The starting design is an antibody Fv modelled against the phage protein GP46, where it lies across a helix and reaches the strand that follows.

Target sequence: MDVLIDPTTADYAGQRITTLANAVYLRLKTPLGSYWADPTLGSRLHELQREKDLTRVYTLARQYAEQALVPLIEDGRAQRITVTATRLQPGRCLLHVSVVDQGGVEQIFTHHVKVA

Starting design: VH: EVQLLESGGGLVQPGGSLRLSCAASGFTFSDYDMSWVRQAPGKGLEWVSSIRPNGPDTYYADSVKGRFTISRDNSKNTLYLQMNSLRAEDTAVYYCARRGTPGGGPYHHMDVWGQGTTVTVSS VL: QAVLTQPASLSASPGASASLTCTLRSGFSVALFGIYWYQQKPGSPPQYLLRYYSDSNKQQGSGVPSRFSGSKDASANAGILLISGLQSEDEADYYCMILTISSYVFGGGTKLTVL

Predicted complex (target, then binder):
Amino acid sequence: MDVLIDPTTADYAGQRITTLANAVYLRLKTPLGSYWADPTLGSRLHELQREKDLTRVYTLARQYAEQALVPLIEDGRAQRITVTATRLQPGRCLLHVSVVDQGGVEQIFTHHVKVA
Amino acid sequence: EVQLLESGGGLVQPGGSLRLSCAASGFTFSDYDMSWVRQAPGKGLEWVSSIRPNGPDTYYADSVKGRFTISRDNSKNTLYLQMNSLRAEDTAVYYCARRGTPGGGPYHHMDVWGQGTTVTVSS
Amino acid sequence: QAVLTQPASLSASPGASASLTCTLRSGFSVALFGIYWYQQKPGSPPQYLLRYYSDSNKQQGSGVPSRFSGSKDASANAGILLISGLQSEDEADYYCMILTISSYVFGGGTKLTVL
């Protein structure tokens, strides 16, 4: 998914912001190992549907999201990523993701995770 | 030739302070992430702290947060580590290391290391 | 509990191969991490060897011989450093490292002895 980005169009700030938003979404939404073309794309967030709604599950949600997003820091698309997990309602976790790109521009994403 | 040279190590009592310096040469210092990595006698490597080329982005291992402060002076090509409230477990050789890719690029390998400076925390 | 676990020592004969493992703690998936490897000889600072993320996403350190290579064993949740054609100068300590969102983490190191 991320490797399909045209390098010649990625130099626009607007284009890069859209590309980064898509990359964050796909890495959080896609179950890790489920994409045949790149089994390293995705997260373990889907595993939390079988967990009880405990404080531990919010820690795991943050950790799994962080791990899924590390490749964006490693490849230089992001300078810094901050993830927090909060209880939205019973059985629902809300992830807040702040991504600062290499130009210093911050984008904030929210991602809903089922935890029951 | 790319070089890093650490200095400022020594013997210090628990609770004391020490400031390490790392002089850089042979490259554009202001373009690179820099790190401190330590190694206790007979033990493995432990990452201590990192600093990005620009902005206030600093990172610390949990074992040193609140006690150590990394900084840099790009006009002097020098990296610093201010170590306060030193403990016996801080005894180690402290290496200065450069990230092998200039800021914004891929990969986070540490490609150039200094020879290290020894910190001994003992009564 | 350590994030990265390496065996403390390994021995192998000259000309043989050595396979050094770097196992991630439960809760971490090796698929998501580039595994960085460093060599350290007595009295010297570490030297970068290579990084392995996948066969299409890997990097050899400058001047590092091709007989050093990286891989992953997904079933063991581990990164692997393979050293083929072992030479006496390969006797050293070997460390793996990963990048997390806010830190670098080293393994405990493996002492390779070439007998």

All structures here are computed, and the effect of each mutation is inferred from them rather than measured. Binder residues are marked HC (heavy chain) or LC (light chain) and numbered sequentially along each chain; unmarked residues belong to the target.

On the helix, LC F28, LC L32 and LC F33 gather around Q67, while LC Y36, LC R51, LC L99, HC Y107 and HC H108 converge on E74. LC I101 lies against both the helix and I81 of the strand. Nearby, HC R52 rests on Q79 and HC D57 forms a salt bridge with R80. This design is the first baseline.

## Trial 1: HC R52H

The HC R52H variant is predicted to be no different from the baseline in binding. The CDR-H2 arginine lies against Q79, whereas the shorter histidine hardly reaches it, so that packing seems to matter little in this design. The arginine stays.

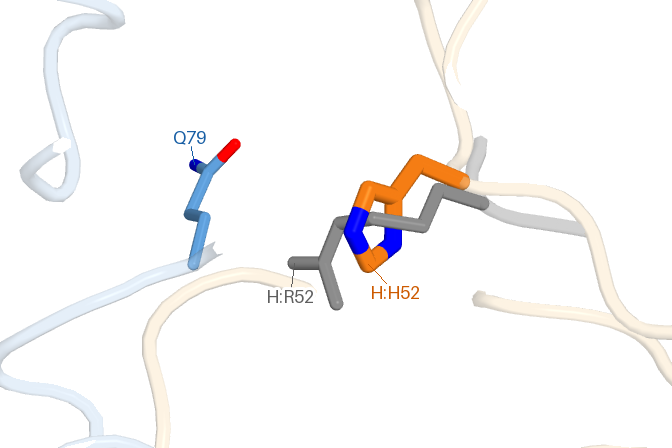
HC R52H beside Q79, with the old side chain in gray, the new one in orange and the target in blue. Only one of the repeated predictions is pictured each time, with dashes for its possible hydrogen bonds; the discussion ignores those that don't recur across predictions.

## Trial 2: HC H108M and LC L32W

The variant with HC H108M and LC L32W is expected to bind far less avidly than the baseline. Beforehand, the histidine hydrogen-bonds to the I73 backbone and leans on E74, and the leucine fits against the target's L32, Q67 and A68. The variant cannot be placed reliably. Losing the polar ring or crowding the leucine's site could be responsible, and neither mutation is kept.

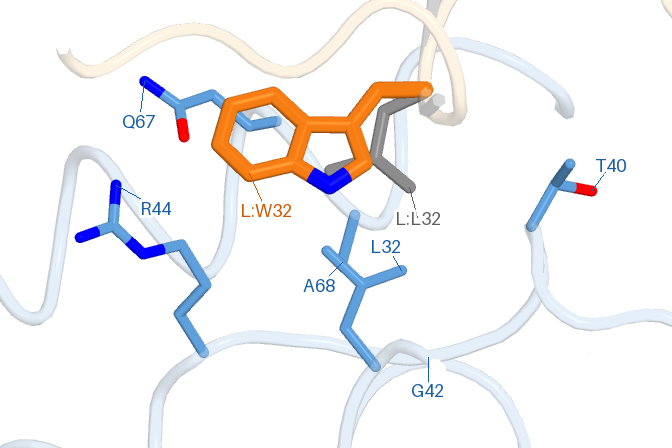
LC L32W among target residues including L32, Q67 and A68.

## Trial 3: LC S54T and LC I101V

Owing to LC S54T and LC I101V together, the modelled complex strengthens. In CDR-L2, threonine grazes T40, where serine has no lasting contact. In CDR-L3, valine keeps E66, I73 and I81 but gives up L69 and V70, while LC F33 picks up V70 and LC L99 picks up I73. A side chain one carbon smaller may let its neighbours settle onto the helix, though neither mutation is tested alone. Both enter the baseline.

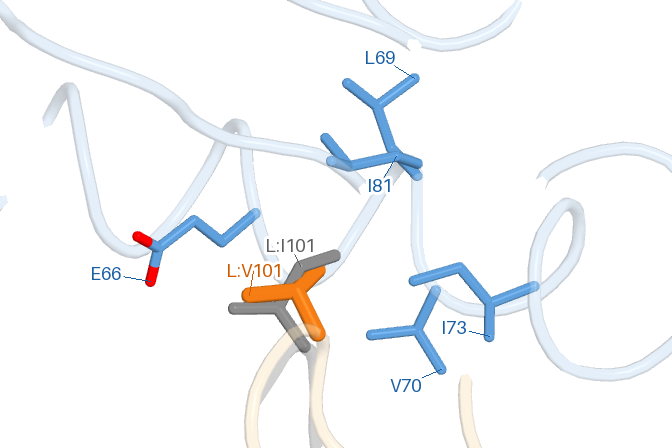
LC I101V with E66, L69, V70, I73 and I81.

## Trial 4: LC G34S

The LC G34S variant is predicted to be a stronger binder than the baseline. The CDR-L1 glycine hydrogen-bonds to E74 through its backbone, while serine only brushes that residue. HC Y107 gains packing on E74, but HC H108 loses its hold on I73 and E74, and the LC R51 salt bridge disappears. These contacts do not readily explain the gain. The serine is carried forward.

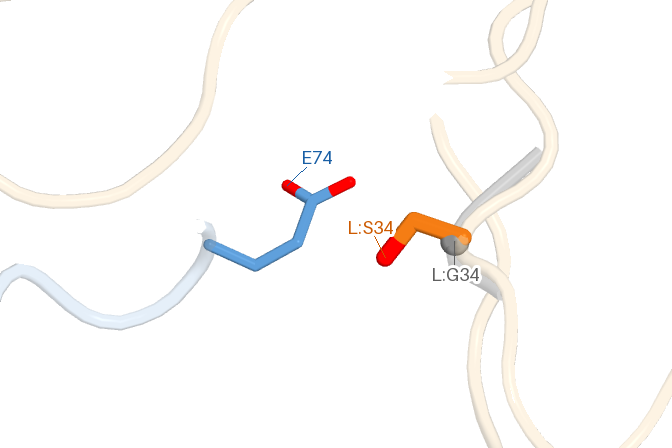
LC G34S next to E74.

## Trial 5: LC F33L

The LC F33L variant is expected to bind less avidly than the baseline. Phenylalanine spans Q67 and V70, about a helical turn apart, and leucine reaches only V70. The broad ring probably covers this surface better, and new contacts from HC H108 and LC L99 do not compensate. Phenylalanine stays.

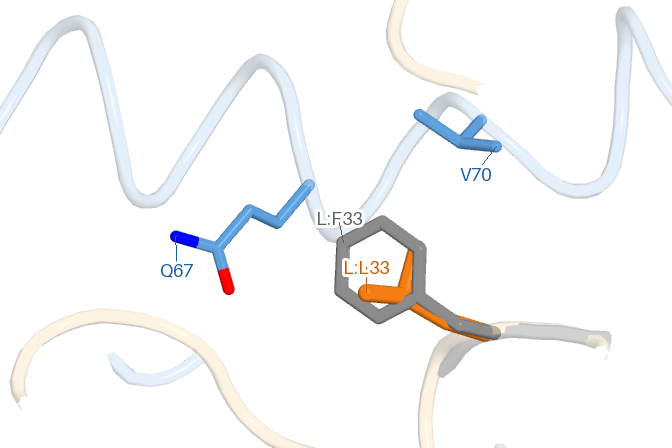
LC F33L with Q67 and V70.

## Trial 6: HC Y107R

With HC Y107R, the modelled complex weakens sharply. The CDR-H3 tyrosine lies against E74, and their backbones share a hydrogen bond. Arginine makes only glancing contact, despite a charge that might seem to suit glutamate. Losing the backbone bond is a plausible cause, and the mutation is dropped.

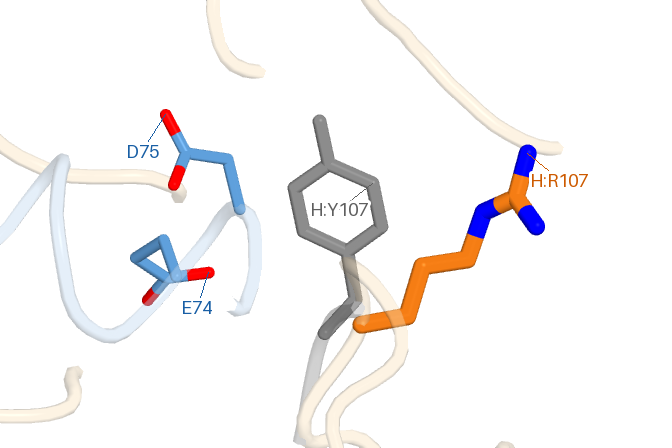
HC Y107R near E74 and D75.

## Trial 7: HC P106W and LC L32M

The variant with HC P106W and LC L32M is predicted to be a much weaker binder than the baseline. Methionine keeps the leucine's partners. Tryptophan keeps the proline's contact with D75 but also takes over the packing and backbone bond that HC Y107 makes with E74. This suggests that its bulk rearranges CDR-H3, although the methionine may share the blame. Neither is kept.

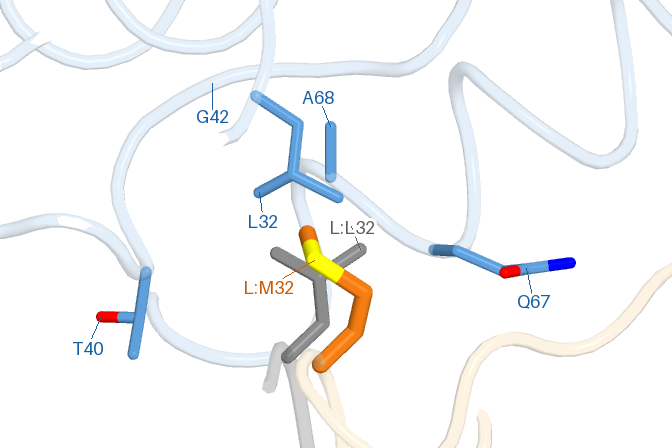
LC L32M among target residues including L32, Q67 and A68.

## Trial 8: HC P106H

The HC P106H variant is expected to bind far less avidly than the baseline. Histidine rests on D75 as proline does, and HC H108 and LC S34 even gain hydrogen bonds, so the contacts leave the loss unexplained. A large aromatic side chain may fit this part of the loop poorly. Proline stays.

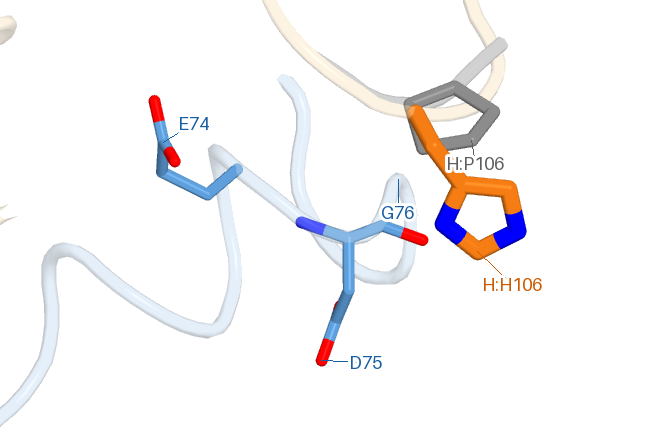
HC P106H with E74, D75 and G76.

## Trial 9: HC P53Y and LC Y104R

Owing to HC P53Y and LC Y104R, the computed complex strengthens. Neither position, in CDR-H2 and CDR-L3 respectively, touches the target consistently before or after. However, HC R52 gains hydrogen bonds to Q79 and to both the side chain and backbone of Q102. The effect therefore looks indirect, perhaps a shift in loop shape, and cannot be assigned to either mutation alone. Both join the baseline.

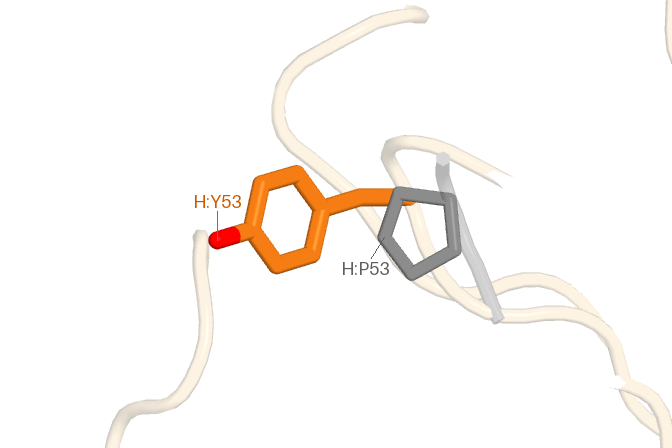
HC P53Y, with no target residue close enough to be drawn.

## Trial 10: LC S29R and LC V101Y

The variant with LC S29R and LC V101Y is predicted to be a much weaker binder than the baseline. The serine's backbone bond to Q67 gives way to an arginine lying against the target's L32 and R44, bringing positive charges together. Tyrosine keeps E66 and I81 but loses I73, and CDR-H2 sheds hydrogen bonds to Q79, R80 and Q102. Repulsion and crowding are both plausible, and the pair is discarded.

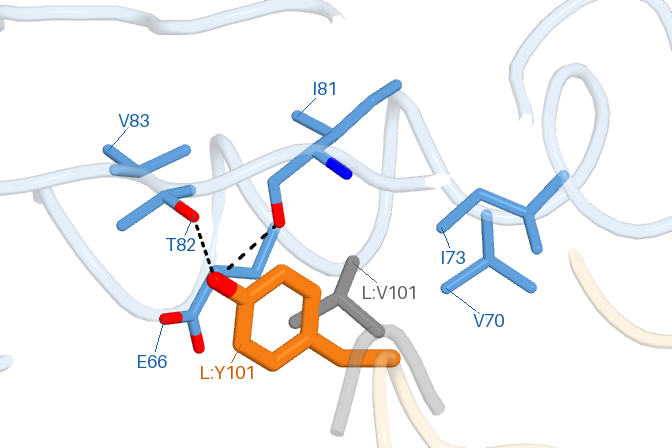
LC V101Y with target residues including E66, I73 and I81.

## Trial 11: LC G27R

The LC G27R variant is expected to bind about as well as the baseline. Arginine retains the glycine's backbone bond to Q67, adds another to R44, hydrogen-bonds to Q63 and touches L60. It also approaches R56, whose like charge may cancel those gains. Glycine stays.

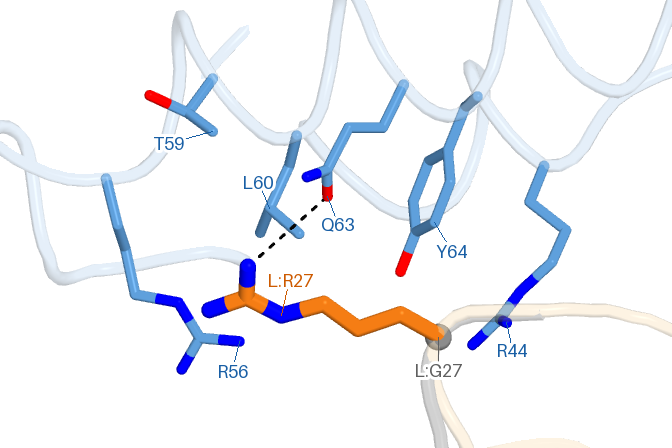
LC G27R with target residues including R44, R56, L60 and Q63.

## Trial 12: LC Y53N and LC V101R

With LC Y53N and LC V101R, the modelled complex weakens greatly. In the baseline, the CDR-L2 tyrosine touches and hydrogen-bonds to T40, and the valine sits against E66, I73 and I81. No dependable arrangement emerges for the variant. Asparagine may be too short to reach T40, and a long, charged arginine may fit badly beside the isoleucines. Neither is kept.

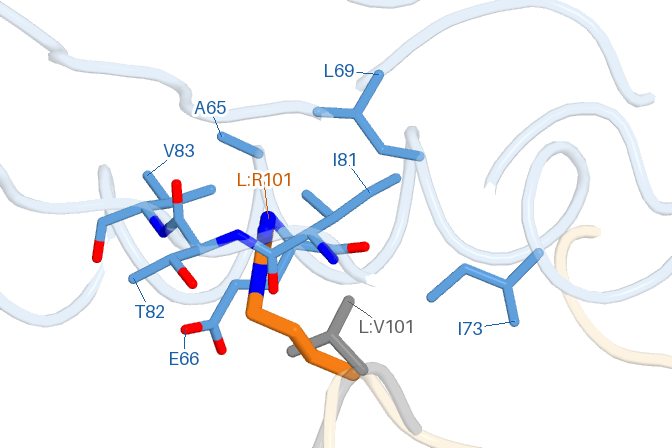
LC V101R, laid onto the earlier design's pose, near E66, I73 and I81.

## Trial 13: HC Y107H and LC F28M

The variant with HC Y107H and LC F28M is predicted to match the baseline in binding. Histidine loses the tyrosine's packing on E74 but preserves the backbone bond, and methionine takes the phenylalanine's place against Q67. Neither original ring appears essential here. The baseline is unchanged.

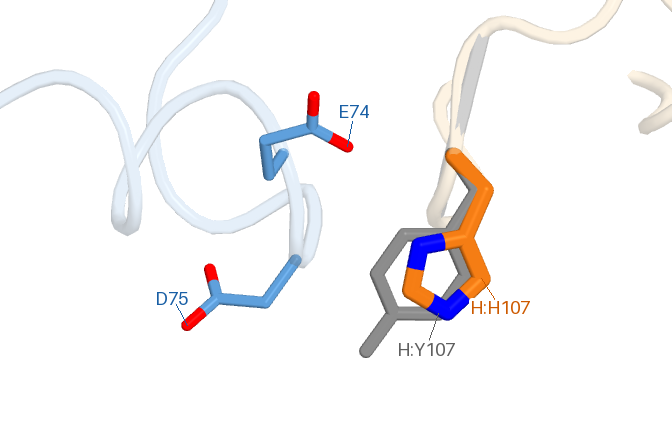
HC Y107H beside E74 and D75.

## Trial 14: LC L99N

The LC L99N variant is expected to bind far less avidly than the baseline. This CDR-L3 leucine lies against I73 and E74. Asparagine stays on E74 and hydrogen-bonds to it but loses I73, while CDR-H2 loses contacts with R80 and Q102. A new polar bond seems a poor exchange for hydrophobic packing at this spot, and leucine stays.

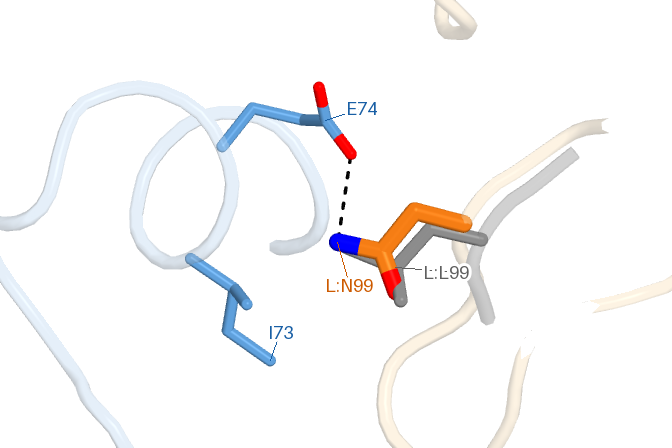
LC L99N with I73 and E74.

## Trial 15: HC Y59S and HC Y107W

With HC Y59S and HC Y107W, the modelled complex holds about as before. The CDR-H2 tyrosine hydrogen-bonds to the Q79 backbone and rests on R80, while serine only skims R80. In CDR-H3, tryptophan keeps the interactions with E74 and adds packing on D75. The mutations may each be minor or may offset one another, and neither is adopted.

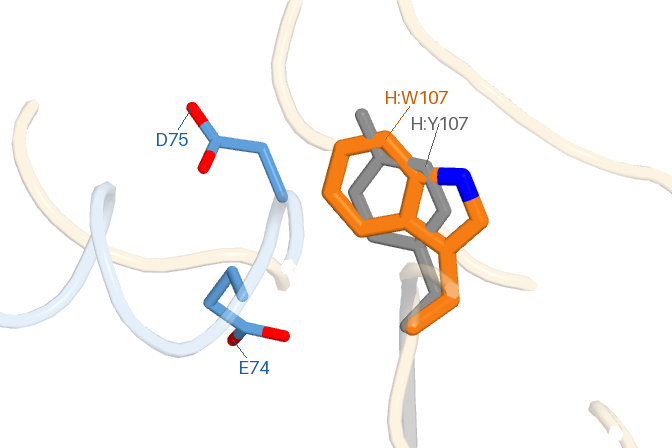
HC Y107W beside E74 and D75.

## Trial 16: HC P106A

The HC P106A variant is predicted to bind much like the baseline. Alanine touches D75 just as proline does. Set beside the histidine in trial 8, this suggests that compactness matters more than proline's rigid ring. Proline is retained.

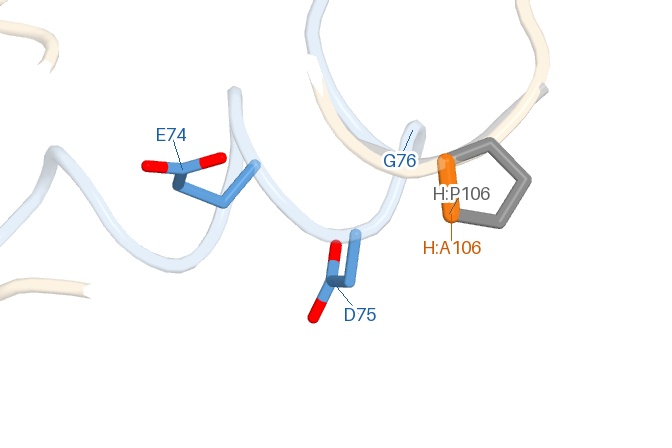
HC P106A with E74, D75 and G76.

## Trial 17: HC Y107R

The HC Y107R variant is expected to bind about as well as the current baseline. Arginine loses the packing on E74 but, unlike in trial 6, keeps the backbone bond. The two baselines differ only by HC P53Y and LC Y104R, so that pair apparently makes the position more forgiving. A mutation's effect can depend on its background. Tyrosine stays.

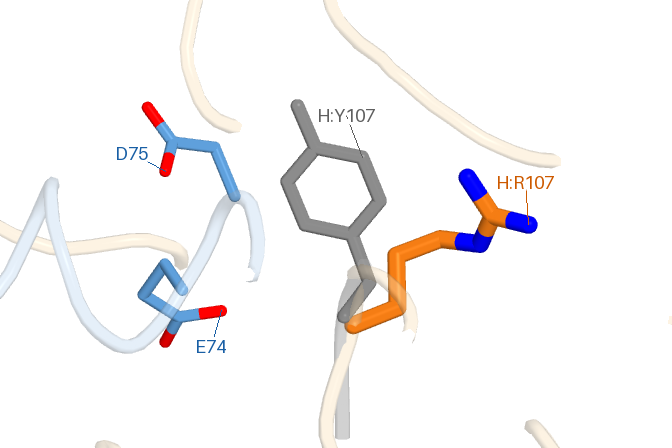
HC Y107R with E74 and D75.

## The best design

The best design is the baseline set in trial 9, predicted to bind far more strongly than the start. It carries HC P53Y, LC G34S, LC S54T, LC I101V and LC Y104R, and its interface is modelled with confidence.

Final design: VH: EVQLLESGGGLVQPGGSLRLSCAASGFTFSDYDMSWVRQAPGKGLEWVSSIRYNGPDTYYADSVKGRFTISRDNSKNTLYLQMNSLRAEDTAVYYCARRGTPGGGPYHHMDVWGQGTTVTVSS VL: QAVLTQPASLSASPGASASLTCTLRSGFSVALFSIYWYQQKPGSPPQYLLRYYTDSNKQQGSGVPSRFSGSKDASANAGILLISGLQSEDEADYYCMILTVSSRVFGGGTKLTVL

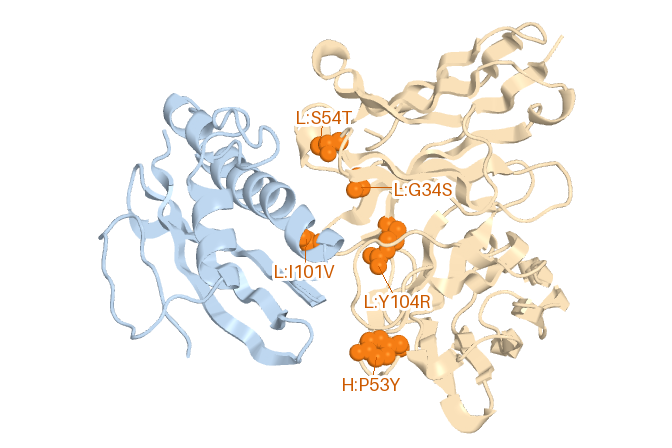
The whole final complex, with the target in pale blue, the binder in pale orange and side chains that differ from the start as orange spheres.

## What this target wants

Along the helix, the predictions favor well-fitted hydrophobic side chains: phenylalanine at LC 33 across Q67 and V70, and leucine at LC 99 against I73. They also favor serine over glycine at LC 34. Valine at LC 101, leucine at LC 32 and tyrosine at LC 53 look suitable, though the evidence comes only from paired mutations.

Around E74 and D75, they favor a compact residue at HC 106 and an intact backbone hydrogen bond from HC 107, whose side chain can vary when that bond survives. Near the strand, the favored contacts are largely polar, with HC R52 bonding to Q79 and Q102 and HC D57 pairing with R80. Residues outside the interface may help to position them.

The predictions argue against bulk at HC 106, a polar residue at LC 99 and a smaller side chain at LC 33. Less certainly, they also disfavor large residues at LC 32 or LC 101 and a positive charge at LC 29, beside R44.